# Editing a nanobody against a Streptomyces anti-anti-sigma factor

The surface this nanobody covers is a patch of β-strands and adjoining loops on an anti-anti-sigma regulatory factor from Streptomyces. It mixes valines and a cysteine with histidines and charged side chains, and extends to the end of the target chain.

Target sequence: MTAEPQSAQPGMVITAVDARHAEVTLTGHLSTRVLCDLEEWFDDLRLQRADHWVVDMRGVTRIELACAYALLRAVTAHSGTASICGGRRPVLRTLRRVGLDKAAVIVE

Starting nanobody: QVQLVESGGGLVQAGGSLRLSCAASGFTDRIIVMAWFRRAPGKEREFVAAILWSSGRTFYTDSVKGRFTISRDHAKNTVSLQMNSLRPEDTAVYYCAAVITDRYGGIATQYWGQGTRVTVSA

All structures and binding outcomes here are computed, and none comes from a measurement. Residues are numbered sequentially along each chain, not by an antibody scheme. Every edit is to the nanobody, and each mutant is compared with the template, the best design so far.

## Mutant 1

Arg30Lys in CDR1 with Gln110Phe in CDR3 ranks lower than the template. Arg30 forms a salt bridge with target Asp18 and a hydrogen bond with target His21, while Gln110 grazes target Val105, Ile106 and Val107. The mutant cannot be placed reliably, so its contacts are unknown and neither edit can be singled out.

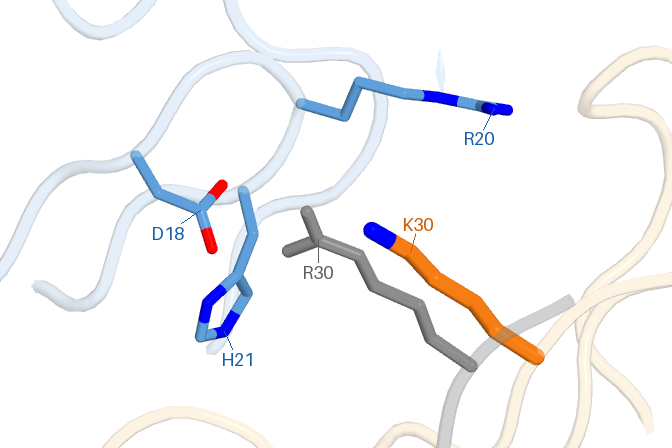
Arg30Lys is shown with the old side chain gray, the new one orange, and target Asp18, Arg20 and His21 blue. Dashes in these pictures mark polar contacts in a single prediction; only those that persist from model to model count as bonds in the text.

## Mutant 2

The CDR2 edits Ser54His, Thr58Gln and Phe59Arg are predicted to be very harmful. In the template, Phe59 rests against target Asp56, Arg58, Cys85 and Gly86. Replacing its ring with a positive charge beside a target arginine is plausibly costly, but three edits and an uncertain pose leave the cause open.

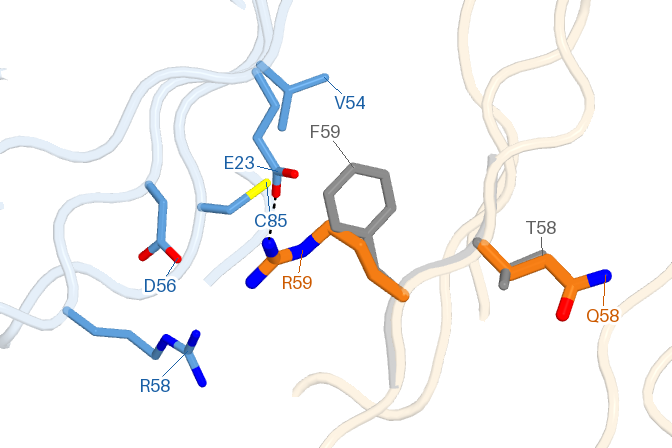
Phe59Arg and Thr58Gln appear with target Glu23, Val54, Asp56, Arg58 and Cys85, the old binder overlaid on the new pose.

## Mutant 3

Combining Ile32Asn and Val33Tyr in CDR1 with Ala108Tyr in CDR3 greatly underperforms in silico. Ile32 normally lies against target His21 and His52, and Val33 against target Cys85. No dependable pose emerges, perhaps because two bulky tyrosines do not fit where small side chains sat.

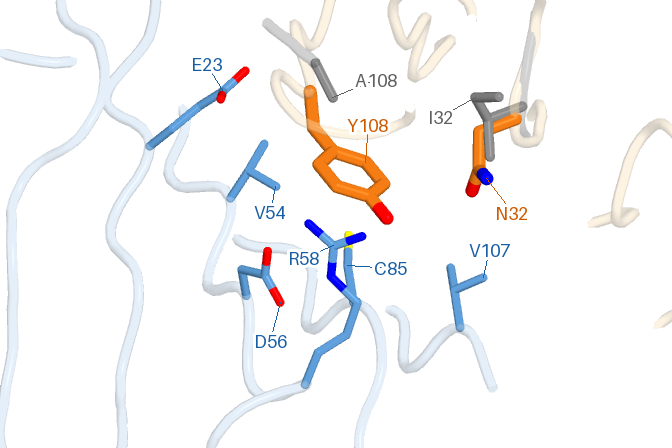
Ala108Tyr and Ile32Asn appear with target Glu23, Val54, Asp56, Arg58, Cys85 and Val107, the old binder overlaid on the new pose.

## Mutant 4

Gly106Arg in CDR3 is predicted to be harmless, though no improvement, and the template stays. Glycine and arginine alike only brush target Thr81, suggesting that the long side chain has little to engage. A new backbone hydrogen bond from binder Gly105 to that threonine brings no evident benefit.

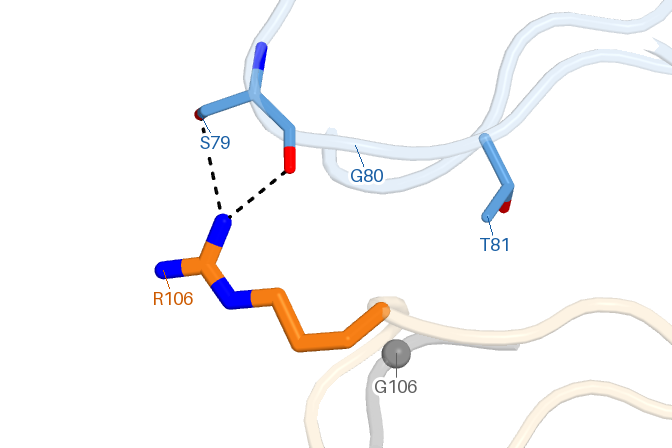
Gly106Arg is shown with target Ser79, Gly80 and Thr81.

## Mutant 5

Asp29Ser in CDR1 is predicted to diminish binding. The aspartate forms a salt bridge with target Arg20, whereas neutral serine finds no lasting partner. Binder Arg30 now leans on that arginine, but this apparently cannot replace the charge pair.

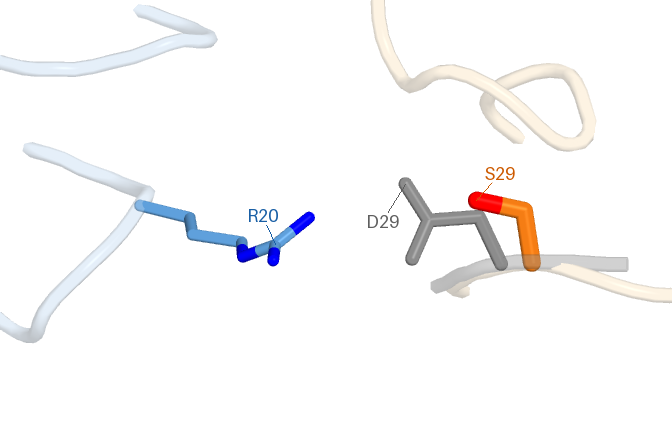
Asp29Ser is shown with target Arg20.

## Mutant 6

With Ile32Ala and Val33Ile in CDR1, the mutant ranks far higher and becomes the template. Ala32 only skims target His21 and His52, where isoleucine pressed closely, and position 33 shifts from target Cys85 to target Val54. Elsewhere, binder Leu52 reaches target Cys85, framework Phe37 meets target Val107, and binder Ser54 gains a backbone hydrogen bond to target Glu23. Redistributing bulk may let the whole face settle better, although the two edits cannot be separated.

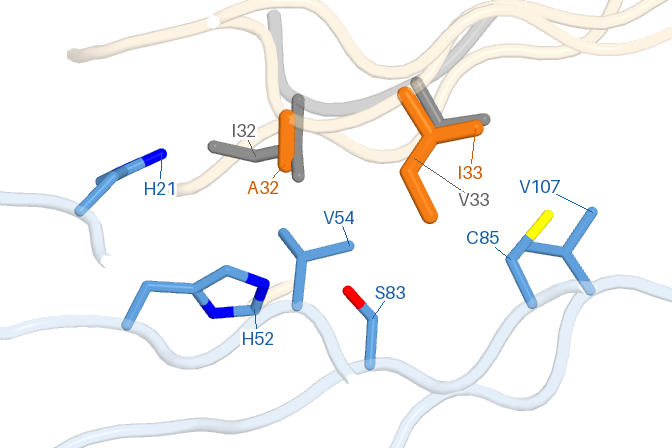
Ile32Ala and Val33Ile appear with target His21, His52, Val54, Ser83, Cys85 and Val107.

## Mutant 7

Ile31His, Ala32Ser and Ser54Arg together rank far lower. Ser32 adds a hydrogen bond to target His52, and Arg54 adds a salt bridge to target Asp18, while position 31 stays marginal. However, binder Asp29 and Arg30 lose their salt bridges to target Arg20 and Asp18. The new polar contacts may come at the price of displacing CDR1.

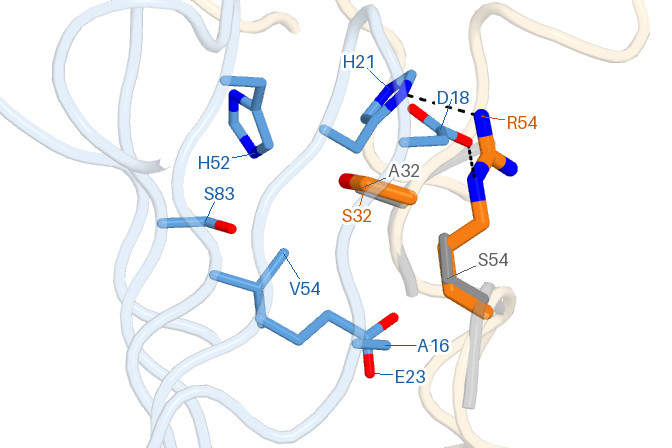
Ser54Arg and Ala32Ser appear with target Ala16, Asp18, His21, Glu23, His52, Val54 and Ser83.

## Mutant 8

Ala108Leu in CDR3 is predicted to diminish binding sharply. The alanine methyl sits against target Thr81, and with leucine the complex has no reliable arrangement. This single edit suggests that there is little spare room here.

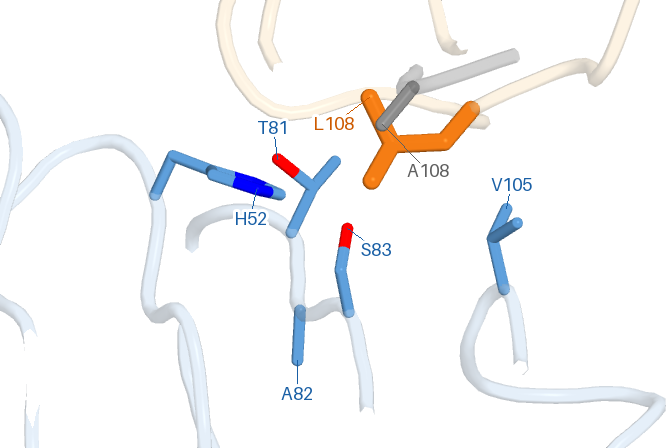
Ala108Leu is shown with target His52, Thr81, Ala82, Ser83 and Val105.

## Mutant 9

Ser54Ile in CDR2 is predicted to boost binding greatly and is carried forward. Serine engages only target Glu23. Isoleucine keeps that contact, including the backbone hydrogen bond, and spreads over target Ala16, Val17, Asp18 and His21. Its branched hydrocarbon probably covers nonpolar surface that serine leaves open, since even charged residues offer carbon atoms for packing.

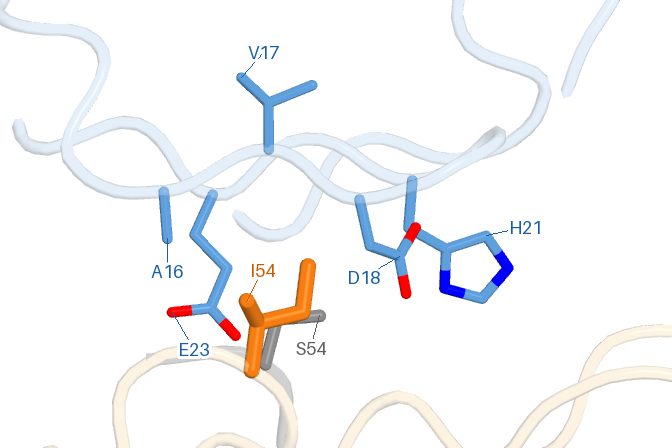
Ser54Ile is shown with target Ala16, Val17, Asp18, His21 and Glu23.

## Mutant 10

Phe59Leu with Gly106Arg ranks about level with the template and is not kept. Leucine retains target Arg58 but gives up the ring's contacts with target Asp56, Cys85 and Gly86, while Arg106 remains peripheral. New backbone hydrogen bonds involving binder Trp53, Arg103 and Gly105 may offset the lost packing.

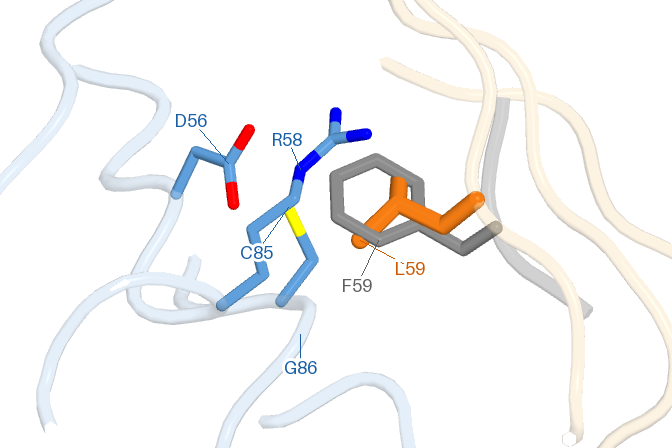
Phe59Leu is shown with target Asp56, Arg58, Cys85 and Gly86.

## Mutant 11

The set Ser55Lys, Ala108Thr and Gln110Met underperforms in silico by a wide margin. Lys55 abandons serine's hydrogen bonds to target Glu23 for contacts with target Thr15 and Ala16. Thr108 hydrogen-bonds to target His52 and Thr81, and Met110 reaches target Val107, but binder Phe37 loses target Val107 and Glu108. Either the lost Ser55 bonds or crowding at position 108 could be responsible.

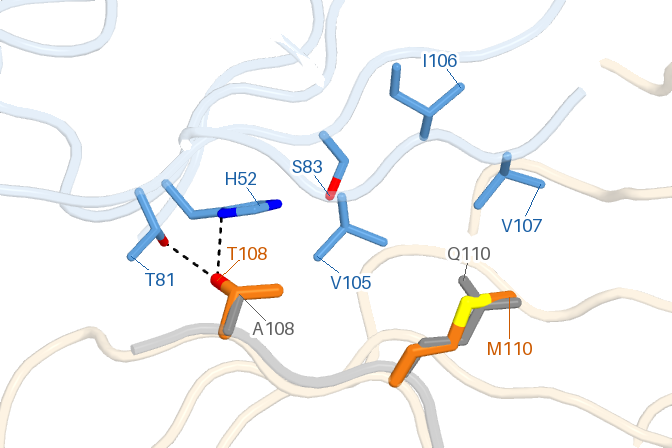
Ala108Thr and Gln110Met appear with target His52, Thr81, Ser83, Val105, Ile106 and Val107.

## Mutant 12

Arg30Gly leaves the ranking essentially unchanged, and the template stands. Glycine forfeits the salt bridge to target Asp18 and most of the contact with target His21. The contacts do not explain why this costs so little, but Arg30 appears dispensable in this template.

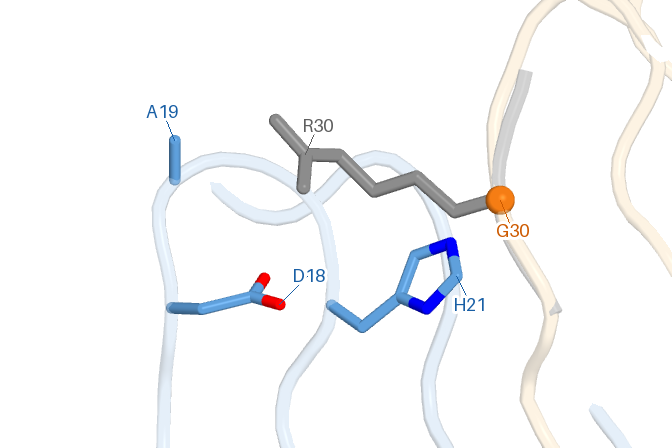
Arg30Gly is shown with target Asp18, Ala19 and His21.

## Mutant 13

Ala108Met is predicted to be very harmful. Where alanine meets target Thr81, methionine also touches target His52, Ala82, Ser83 and Val105. More contact need not mean a better fit: as with leucine, the larger side chain probably crowds a close junction.

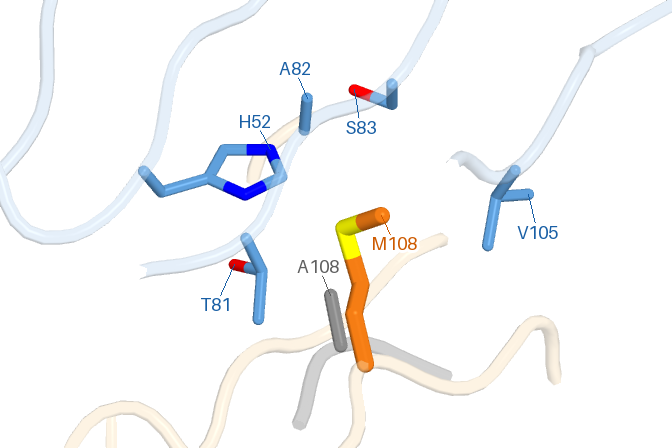
Ala108Met is shown with target His52, Thr81, Ala82, Ser83 and Val105.

## Mutant 14

Ser55Arg, Phe59Met and Ala108Trp give a mutant that ranks far lower. It lacks the hydroxyl that bonds to target Glu23 and the ring beside target Arg58, and its placement is uncertain. Given the single edits at position 108, tryptophan alone might account for the drop.

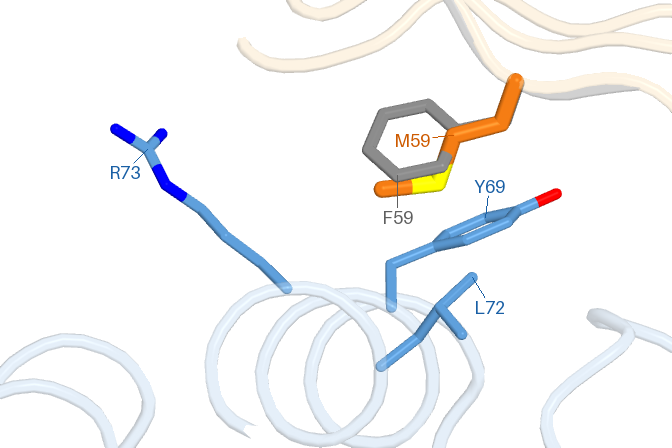
Phe59Met appears with target Tyr69, Leu72 and Arg73, the old binder overlaid on the new pose.

## Mutant 15

Together, Ile31Thr, Ile33Leu and Ser55Gly are predicted to diminish binding. Position 33 moves from target Val54 to target Val107, and Gly55 keeps the backbone hydrogen bond to target Glu23 but lacks serine's side-chain bond. Position 31 still only grazes target His21. Binder Leu52 also loses target Cys85, so several small losses may add up.

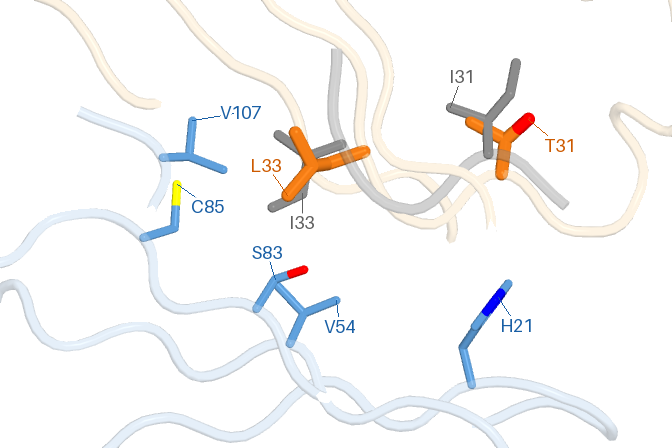
Ile33Leu and Ile31Thr appear with target His21, Val54, Ser83, Cys85 and Val107.

## Mutant 16

Arg30Gly with the CDR3 edits Asp102Gly and Ile107Thr is predicted to be harmless, without displacing the template. Losing the salt bridge to target Asp18 is again tolerated. Before and after, position 102 has no stable partner and position 107 only brushes target Thr81, which fits their apparent indifference.

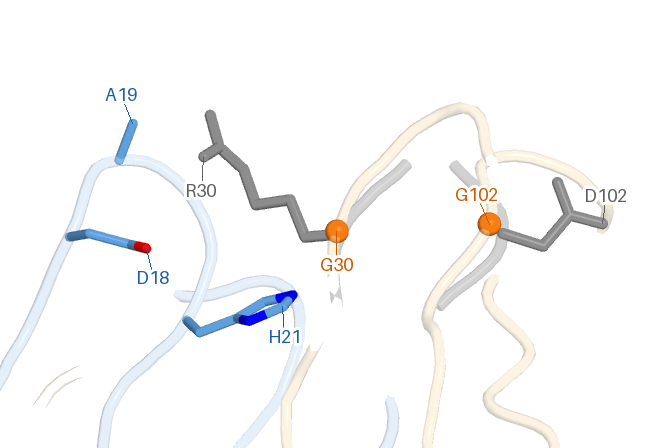
Arg30Gly and Asp102Gly appear with target Asp18, Ala19 and His21.

## Mutant 17

Thr58Glu, Ile107Thr and Gln110Met jointly outperform the template in silico and are kept. Binder position 58 retains its backbone hydrogen bond to target Arg58, and Thr107 stays marginal. Where glutamine met target Val105, the flexible, nonpolar methionine also covers target Val107, which binder Ile33 now reaches too. Better hydrophobic packing is a plausible cause, although no mutant isolates Gln110Met.

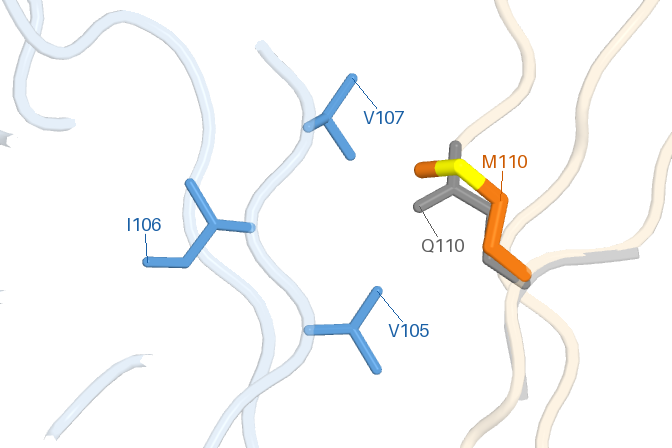
Gln110Met is shown with target Val105, Ile106 and Val107.

## The final design

Mutant 17 is the best design overall, ranking far higher than the start, with a confidently predicted interface. It carries Ile32Ala, Val33Ile, Ser54Ile, Thr58Glu, Ile107Thr and Gln110Met.

Final sequence: QVQLVESGGGLVQAGGSLRLSCAASGFTDRIAIMAWFRRAPGKEREFVAAILWISGREFYTDSVKGRFTISRDHAKNTVSLQMNSLRPEDTAVYYCAAVITDRYGGTATMYWGQGTRVTVSA

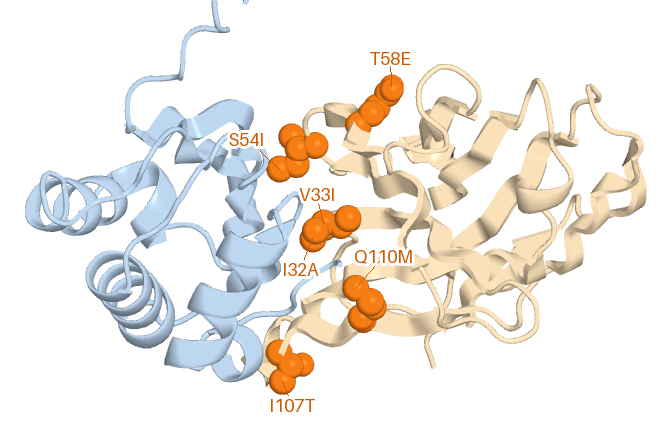
The final complex shows the target in pale blue, the binder in pale orange, and side chains changed from the start as orange spheres.

## What this target wants from a binder

The predictions favor nonpolar side chains of well-matched size. Binder Ile54, the clearest single gain, covers target Ala16 to Asp18, His21 and Glu23. A small Ala32 paired with Ile33 suits the area around target Val54, with binder Leu52 and Phe59 covering target Cys85. Binder Met110, Val99, Phe37 and Phe47 cover the target's C-terminal stretch.

Among polar groups, the predictions favor an acidic residue at binder position 29, facing target Arg20. They probably also favor Ser55 for its hydrogen bonds to target Glu23, although it is only ever changed alongside other residues. Binder positions 30, 102, 106 and 107 tolerate the replacements tried.

The main thing to avoid is enlarging binder Ala108, since every mutant that does so ranks far lower. Combinations placing a positive charge at binder position 54, 55 or 59 also fare poorly, even where they add new contacts.